The starting design is a nanobody that sits against a helical face of its target, a RelE/ParE family toxin from a type II toxin-antitoxin system of Burkholderiales.

Target sequence: MQIRFRPQARQEVLDAADWYRQRMPGLDREFLLAVDAAVKAAAARPLTFPVIEESMRRVLVKRFPYSIVFDVLGQDLIVLAVFHRRRQPISWRLRK

Starting nanobody, numbered sequentially along the chain: QVQLQESGGGLVQAGGSLRLSCTASGRTFSEYTMGWFRQAPGKDREFVAAIFAVTGITDNAGSVKGRFTISRDNAKNTVYLQMNSLKPEDTAVYYCAAAELVSAPDRSDFDYWGQGTQVTVSS

In silico complex, binder last:
Amino acid sequence: MQIRFRPQARQEVLDAADWYRQRMPGLDREFLLAVDAAVKAAAARPLTFPVIEESMRRVLVKRFPYSIVFDVLGQDLIVLAVFHRRRQPISWRLRK
Amino acid sequence: QVQLQESGGGLVQAGGSLRLSCTASGRTFSEYTMGWFRQAPGKDREFVAAIFAVTGITDNAGSVKGRFTISRDNAKNTVYLQMNSLKPEDTAVYYCAAAELVSAPDRSDFDYWGQGTQVTVSS
Repeated sequence: MQIRFRPQARQEVLDAADWYRQRMPGLDREFLLAVDAAVKAAAARPLTFPVIEESMRRVLVKRFPYSIVFDVLGQDLIVLAVFHRRRQPISWRLRK
Repeated sequence: QVQLQESGGGLVQAGGSLRLSCTASGRTFSEYTMGWFRQAPGKDREFVAAIFAVTGITDNAGSVKGRFTISRDNAKNTVYLQMNSLKPEDTAVYYCAAAELVSAPDRSDFDYWGQGTQVTVSS
């Protein structure tokens, strides 16, 4: 299964990593490893993650208060959003 | 399992450049997050740079930002570290490392390590 990030989701990862880097150098690396692990887990067994809207599913980023919203289109896992649990975006459906 | 072999180290004058390579053997190279670490005599091993398998994002330690660039070529199972504007403080053994992604990333940072290559920057 191939993994693809929508541009908005990729930017959300970059913004979050920058925030963690400014807070403590090295914490951005831990965050990015956790994002990679979460997306890889979703790509391995996508149907084991709860549906949150239509066909879209959610995986949690361990140790960090972040959620990842994804969908499966054919052989592709599409990452639609990566967001802090207190800042859920309204319109990830438009990123499909 | 992955086995890592660094190359490209050597002696260089301050202000010079080197490119390190790390070739991986084994399956699934594209699934590993790759990194470079270094250890100077009498110091702890420190993070230099990483390129993340899933996002493709690169991350550099502050001490090398703007001077070092990590890149990878998955077709060649190789990760690179381009080192520019070298300083004597960059003298160290440089290690290639790979992270095997697990569902619990807080337990392991990088799992596989090369033997290291010496970089010496003369003043």

CDR2 makes most of the contacts. The binder's Phe52 rests on the target's Arg29, Leu32 and Leu33, its backbone from Ala53 to Thr55 hydrogen-bonds to the target's Asp36, and its Ile57 meets the target's Val13, Leu14 and Leu32. CDR1, CDR3 and the framework's Phe47 add further contacts. All structures and binding outcomes here are computer predictions, and none has been measured. Each step makes substitutions in the parent, the best design up to that point.

Problem: Are G56F in CDR2 and L101F in CDR3 bad news for predicted binding?

Solution: Yes, predicted binding suffers badly. In the parent, the binder's Gly56 grazes the target's Arg10, and its Leu101 lies against the target's Asp36. The variant has no reliable pose. Two rigid rings may crowd the interface, and replacing glycine also restricts the backbone, but either substitution could be responsible.

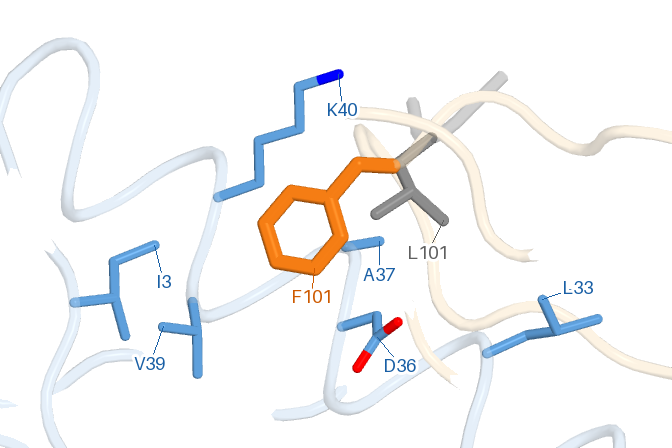
L101F overlaid on the parent's pose near the target's Asp36, Ala37 and Lys40, with the old side chain gray, the new one orange and target residues blue. These views use one predicted model apiece and draw its polar contacts as dashes; some don't hold up in repeat predictions, and the text doesn't count them.

Problem: Do G56R in CDR2 and D106I in CDR3 rate as positive, negative or null for predicted affinity?

Solution: Strongly negative, most likely. The binder's Gly56 and Asp106 only brush the target's Arg10 and Arg63, respectively, yet the variant cannot be placed with confidence. The pair puts a positive charge near one arginine and removes a negative charge near the other. Both steps that enlarge Gly56 fare poorly, hinting that it needs to stay small, though neither changes it alone.

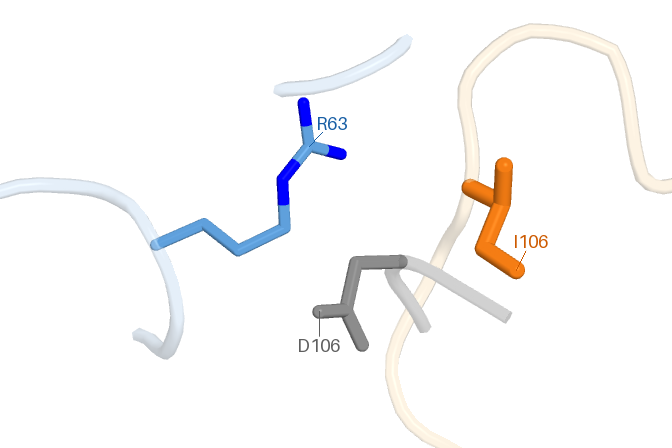
D106I overlaid on the parent's pose beside the target's Arg63.

Problem: Will T55A in CDR2 and F110Y in CDR3 let the binder engage the target more strongly?

Solution: No, far less strongly, by prediction, and no dependable pose emerges. The binder's Thr55 lies against the target's Phe5, with backbone hydrogen bonds to the target's Arg10 and Asp36, while the binder's Phe110 just reaches the target's Arg29. Alanine keeps the backbone groups but lacks the branched side chain that may hold them in position. The added hydroxyl at 110 could also contribute.

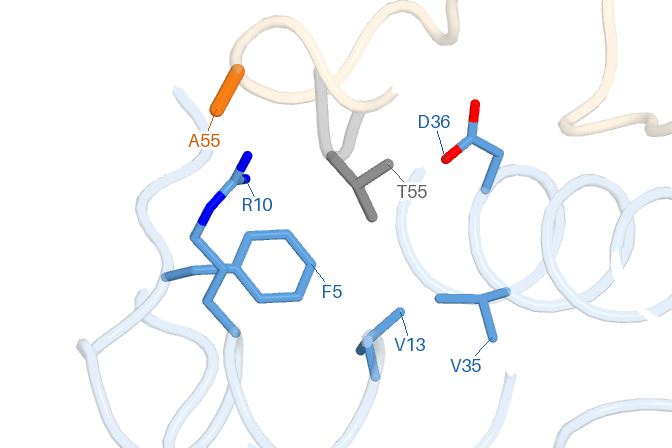
T55A overlaid on the parent's pose among the target's Phe5, Arg10 and Asp36.

Problem: Does D109W in CDR3 spell trouble for predicted binding?

Solution: Yes, predicted binding weakens. The binder's Asp109 hardly reaches the target's Leu33, whereas tryptophan settles against it. That looks like a good hydrophobic match, so the contacts do not explain the loss. Perhaps the aspartate helps to shape CDR3.

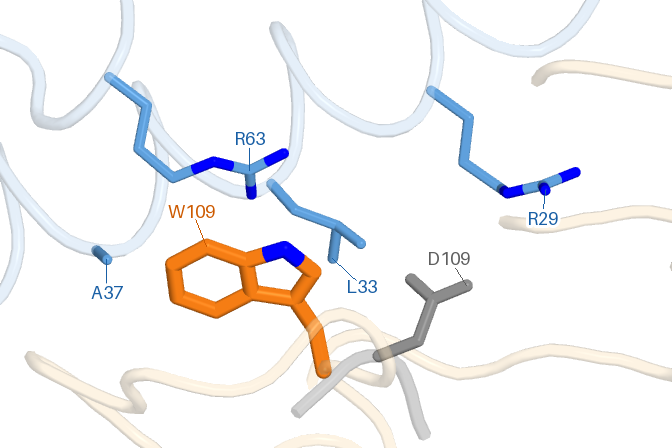
D109W near the target's Arg29, Leu33 and Arg63.

Problem: Is the expected effect of L101V and D106T, both in CDR3, positive, negative or null?

Solution: Positive, most likely, and this variant becomes the parent. Where the binder's leucine pressed on the target's Asp36, valine only skims Asp36 and Lys40. Thr106 gives up a faint contact with the target's Arg63.

The binder's Thr55 gains a hydrogen bond and close contact with Asp36, and its Val54 reaches Lys40. In CDR1, Glu31 loses its salt bridge to Lys40, and Thr33 loses its contacts with the target's Leu33 and Asp36. A shorter residue at 101 may let CDR2 settle in, although the two substitutions cannot be separated.

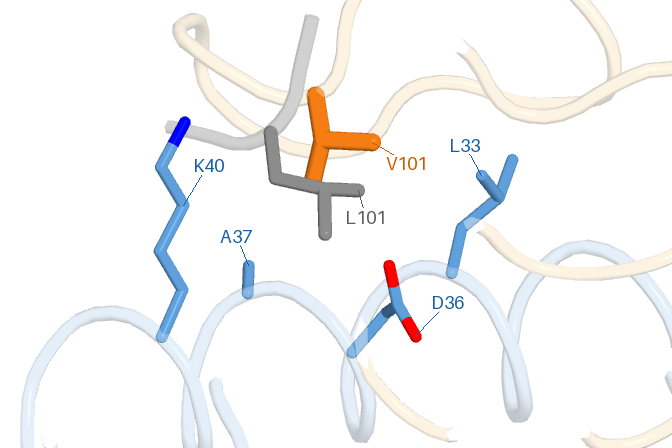
L101V beside the target's Asp36 and Lys40.

Problem: Should D59N in CDR2 and R107L in CDR3 tighten the binder's hold?

Solution: No, the hold is predicted to loosen. The binder's Asp59 forms a salt bridge with the target's Arg21 while sitting near the like-charged Asp28. Asparagine turns that repulsion into a hydrogen bond but forfeits the bridge. Position 107 trades contact with the target's Glu30 for Arg63, and the binder's Lys65 loses a salt bridge to the target's Asp18. The lost charge pairings plausibly outweigh the gains, which include a restored hydrogen bond from the binder's Thr33 to the target's Asp36.

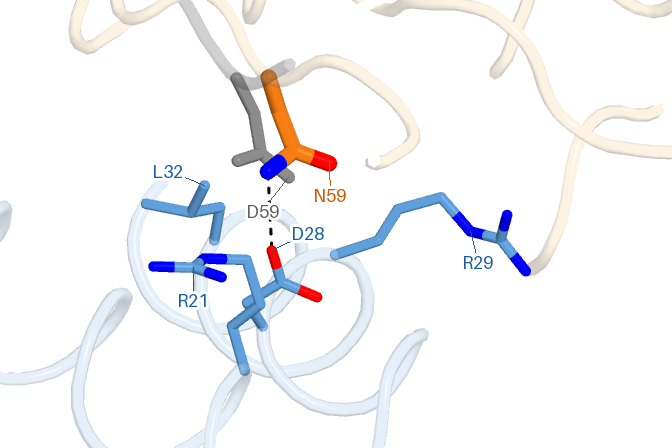
D59N among the target's Arg21, Asp28 and Leu32.

Problem: Is A99I in CDR3 bad news for predicted binding?

Solution: No, it is good news: predicted binding rises, and Ile99 is carried forward. The binder's Ala99 has no lasting contact with the target, while isoleucine reaches the target's Leu33. This lone substitution earns the credit, probably by covering more of a hydrophobic side chain.

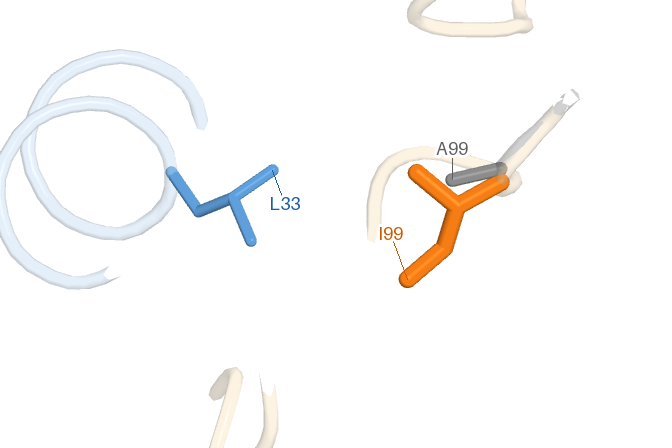
A99I beside the target's Leu33.

Problem: How do V54Q in CDR2 and S108W in CDR3 rate for predicted affinity: positive, negative or null?

Solution: Null, most likely, so the parent stays. Like valine, the binder's Gln54 keeps a backbone hydrogen bond to the target's Asp36 and touches Val39, though it exchanges Lys40 for Ile3. Trp108 turns serine's glancing contacts into firm ones with the target's Arg29 and Leu33, plus a backbone hydrogen bond to Glu30. The binder's Asp59 gains a salt bridge to Arg29, but its Phe52 and Thr55 lose contacts with Asp36. Gains and losses may simply cancel.

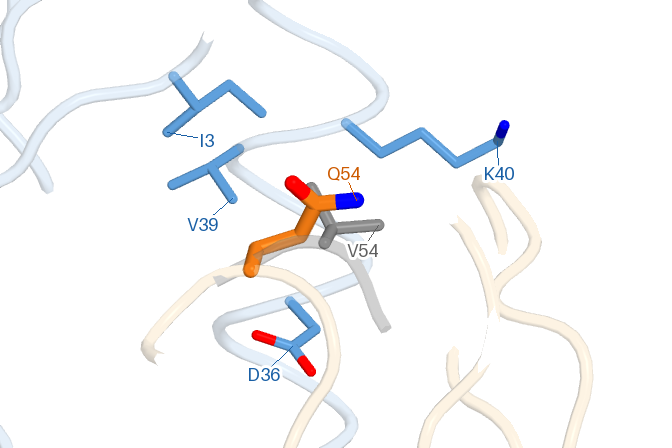
V54Q among the target's Ile3, Asp36, Val39 and Lys40.

Problem: Will T55D in CDR2 and S103D in CDR3 help the binder grip the target?

Solution: No, the modelled grip is much weaker, with no trustworthy pose. The binder's Thr55 nestles against the target's Phe5 and Val39 and hydrogen-bonds to Asp36. Aspartate there would put a charge beside hydrophobic residues and another carboxylate, a likely mismatch. The binder's Ser103 only grazes the target's Ala37 and Lys62, and its share of the loss is unknown.

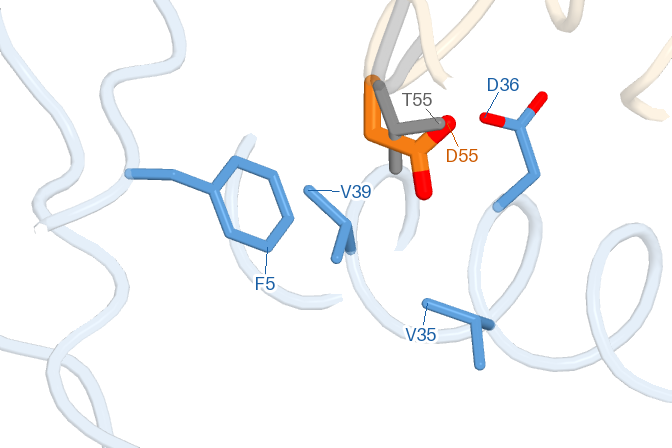
T55D overlaid on the parent's pose near the target's Phe5, Asp36 and Val39.

Problem: Do A53L in CDR2 and V101W in CDR3 hurt predicted binding?

Solution: Yes, severely. The binder's Leu53 keeps alanine's backbone hydrogen bond to the target's Asp36, while position 101 shifts from the target's Lys40 to Ala37. CDR2 picks up the target's Ile3, Arg10 and Leu14, but the binder's Thr55 sits less snugly on Asp36 and its Pro105 leaves the target's Leu33. Both aromatics tried at 101 appear in much poorer designs, which suggests limited room, although the larger residue at 53 could matter too.

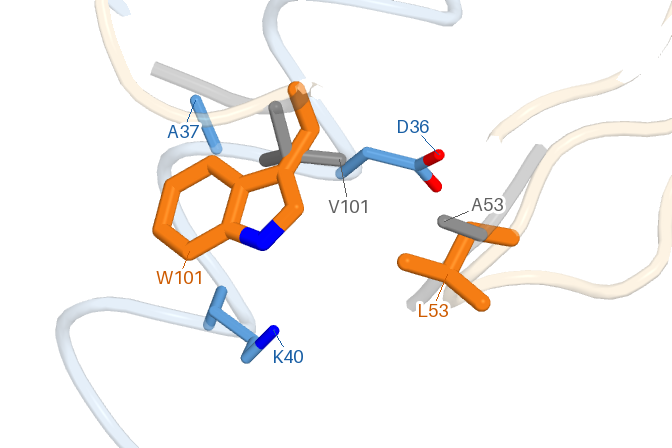
V101W and A53L near the target's Asp36, Ala37 and Lys40.

Problem: Would you expect F52L and V54Y, both in CDR2, to be positive, negative or null for affinity?

Solution: Negative, the prediction says. The binder's Leu52 still touches the target's Leu32 and Asp36 but lacks phenylalanine's contact with Leu33. Tyr54 keeps the backbone hydrogen bond to Asp36 and swaps the target's Val39 for Ile3, while the binder's Val101 gains the target's Ala37. Since position 54 accepted glutamine in another pairing, the missing ring at 52 is the likelier cause, though this is unproven.

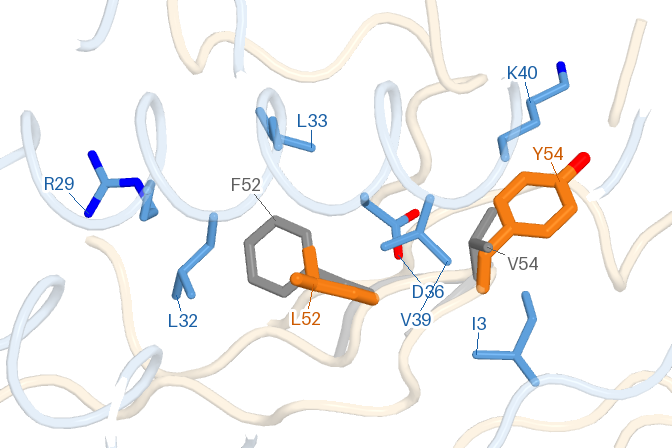
V54Y and F52L near the target's Ile3, Leu32, Leu33 and Asp36.

Problem: Will F52D in CDR2 and A104S in CDR3 let the binder engage more strongly?

Solution: No, predicted engagement falls sharply, and the pose becomes uncertain. Aspartate replaces the ring that covered the target's Leu32 and Leu33 with a charge, close to the target's Asp36. That seems a greater disturbance than adding a hydroxyl to the binder's Ala104, which only brushes the target's Lys62.

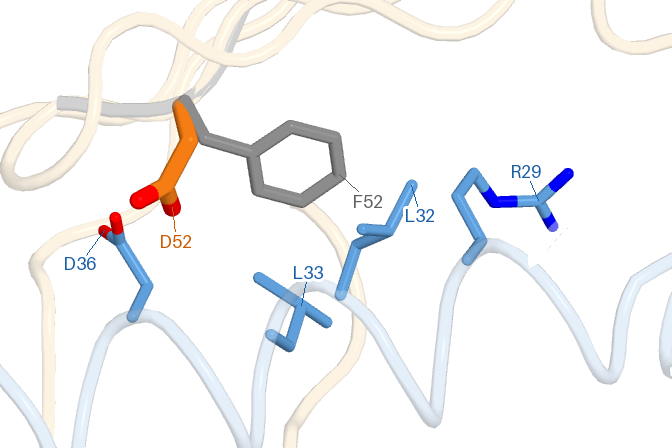
F52D overlaid on the parent's pose near the target's Leu32, Leu33 and Asp36.

Problem: Are T33Y in CDR1 and V102A in CDR3 bad news for predicted binding?

Solution: Yes, very bad news. The binder's Tyr33 keeps threonine's contact with the target's Leu33 and also leans on and hydrogen-bonds to Arg29. Ala102 loses a light touch on the target's Ala37. Although CDR2 gains contacts with the target's Ile3, Phe5 and Arg10, the binder's Phe47 leaves Arg29 and its Thr55 loses a hydrogen bond and close contact with Asp36. The tyrosine may win its contacts by displacing its neighbours.

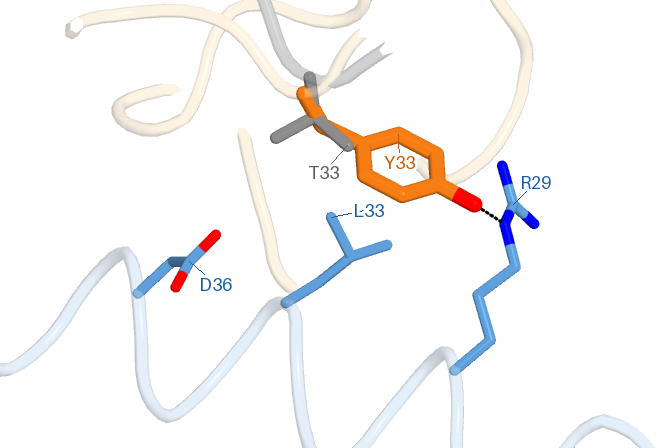
T33Y near the target's Arg29, Leu33 and Asp36.

Problem: Do A53P in CDR2 and P105A in CDR3 count as positive, negative or null for predicted affinity?

Solution: Positive, most likely, and both are carried forward. The binder's Pro53 has no amide hydrogen and loses alanine's backbone hydrogen bond to the target's Asp36. Ala105 gives up proline's close fit against the target's Leu33, Ala34 and Ala37, only skimming Ala37, Lys62 and Arg63.

CDR2 gains the target's Ile3, Arg10 and Leu14 while easing off Asp36. The same gains came with A53L and V101W, so contacts alone do not explain the improvement. Proline may steady CDR2, or alanine may free CDR3.

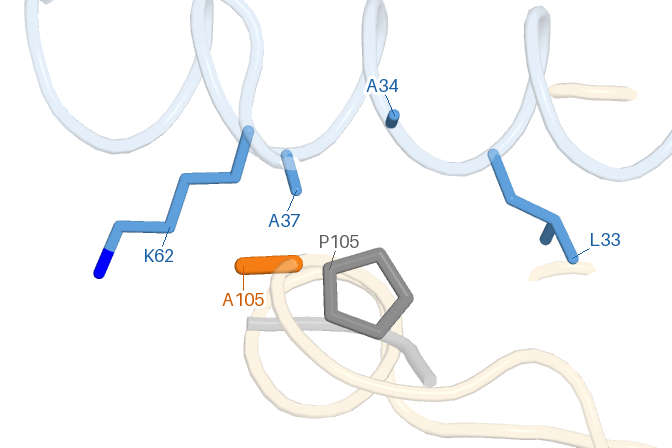
P105A near the target's Leu33, Ala34, Ala37 and Lys62.

Problem: Can F52M in CDR2 and R107W in CDR3 strengthen the binder's hold?

Solution: No, the hold is predicted to be far weaker. The binder's Met52 retains the target's Leu32 and Leu33 but loses Arg29, which Trp107 now touches in place of arginine's faint contact with the target's Arg63. The binder's Phe47 also loses Arg29, and its Thr33 loses Leu33. Its Thr55 moves against the target's Asp36 and Val39 and drops the backbone bond to Arg10. A flexible methionine may organize this patch less well than a flat ring, or the tryptophan may intrude.

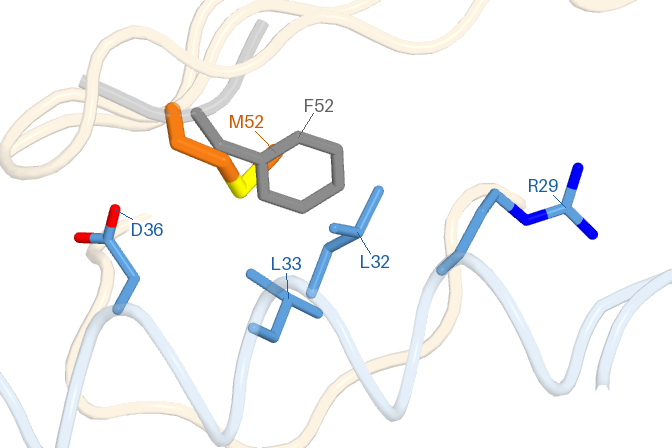
F52M among the target's Arg29, Leu32, Leu33 and Asp36.

Problem: Do T55W and D59F, both in CDR2, harm predicted binding?

Solution: Yes, greatly, and no credible pose is found. Tryptophan is probably too large for the niche that the binder's Thr55 fills between the target's Phe5, Arg10 and Asp36. Phenylalanine at 59 might suit the target's Leu32, but it cannot keep aspartate's salt bridge to Arg21. Either could account for the loss.

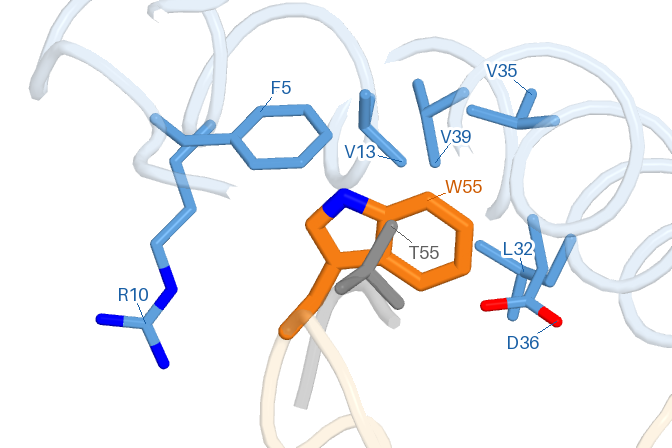
T55W overlaid on the parent's pose among the target's Phe5, Arg10 and Asp36.

The best design overall carries A53P, A99I, L101V, P105A and D106T. It has a confidently modelled interface and is predicted to bind far better than the start.

Final sequence: QVQLQESGGGLVQAGGSLRLSCTASGRTFSEYTMGWFRQAPGKDREFVAAIFPVTGITDNAGSVKGRFTISRDNAKNTVYLQMNSLKPEDTAVYYCAAIEVVSAATRSDFDYWGQGTQVTVSS

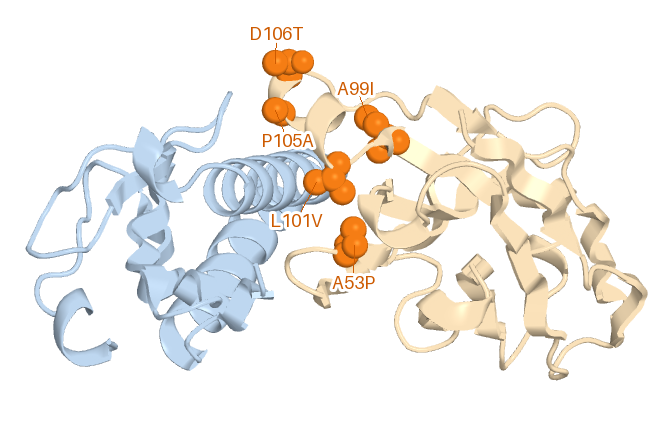
The final complex, with the target pale blue, the binder pale orange and the side chains that differ from the start as orange spheres.

Against this target, the predictions favor an interface carried by CDR2. They suggest an aromatic ring at binder position 52 over the target's Arg29, Leu32 and Leu33, and threonine at 55, against the target's Phe5 and hydrogen-bonded to Arg10 and Asp36. The binder's Ile57 covers the target's Val13, Leu14 and Leu32, and its Asp59 pairs with the target's Arg21. Position 54 appears more tolerant, keeping its backbone bond to Asp36 with valine, glutamine or tyrosine.

In CDR3, the predictions favor modest side chains: isoleucine at 99, although its contact with the target's Leu33 is not evident in the final model, valine at 101 together with threonine at 106, and alanine at 105 together with proline at 53 in CDR2. They disfavor tryptophan at 109 and, less certainly because these substitutions came in pairs, bulk at 33, 55, 56 and 101, negative charge at 52 or 55, and loss of the charge at 59. A large side chain that adds contacts often leaves predicted binding no better, or worse.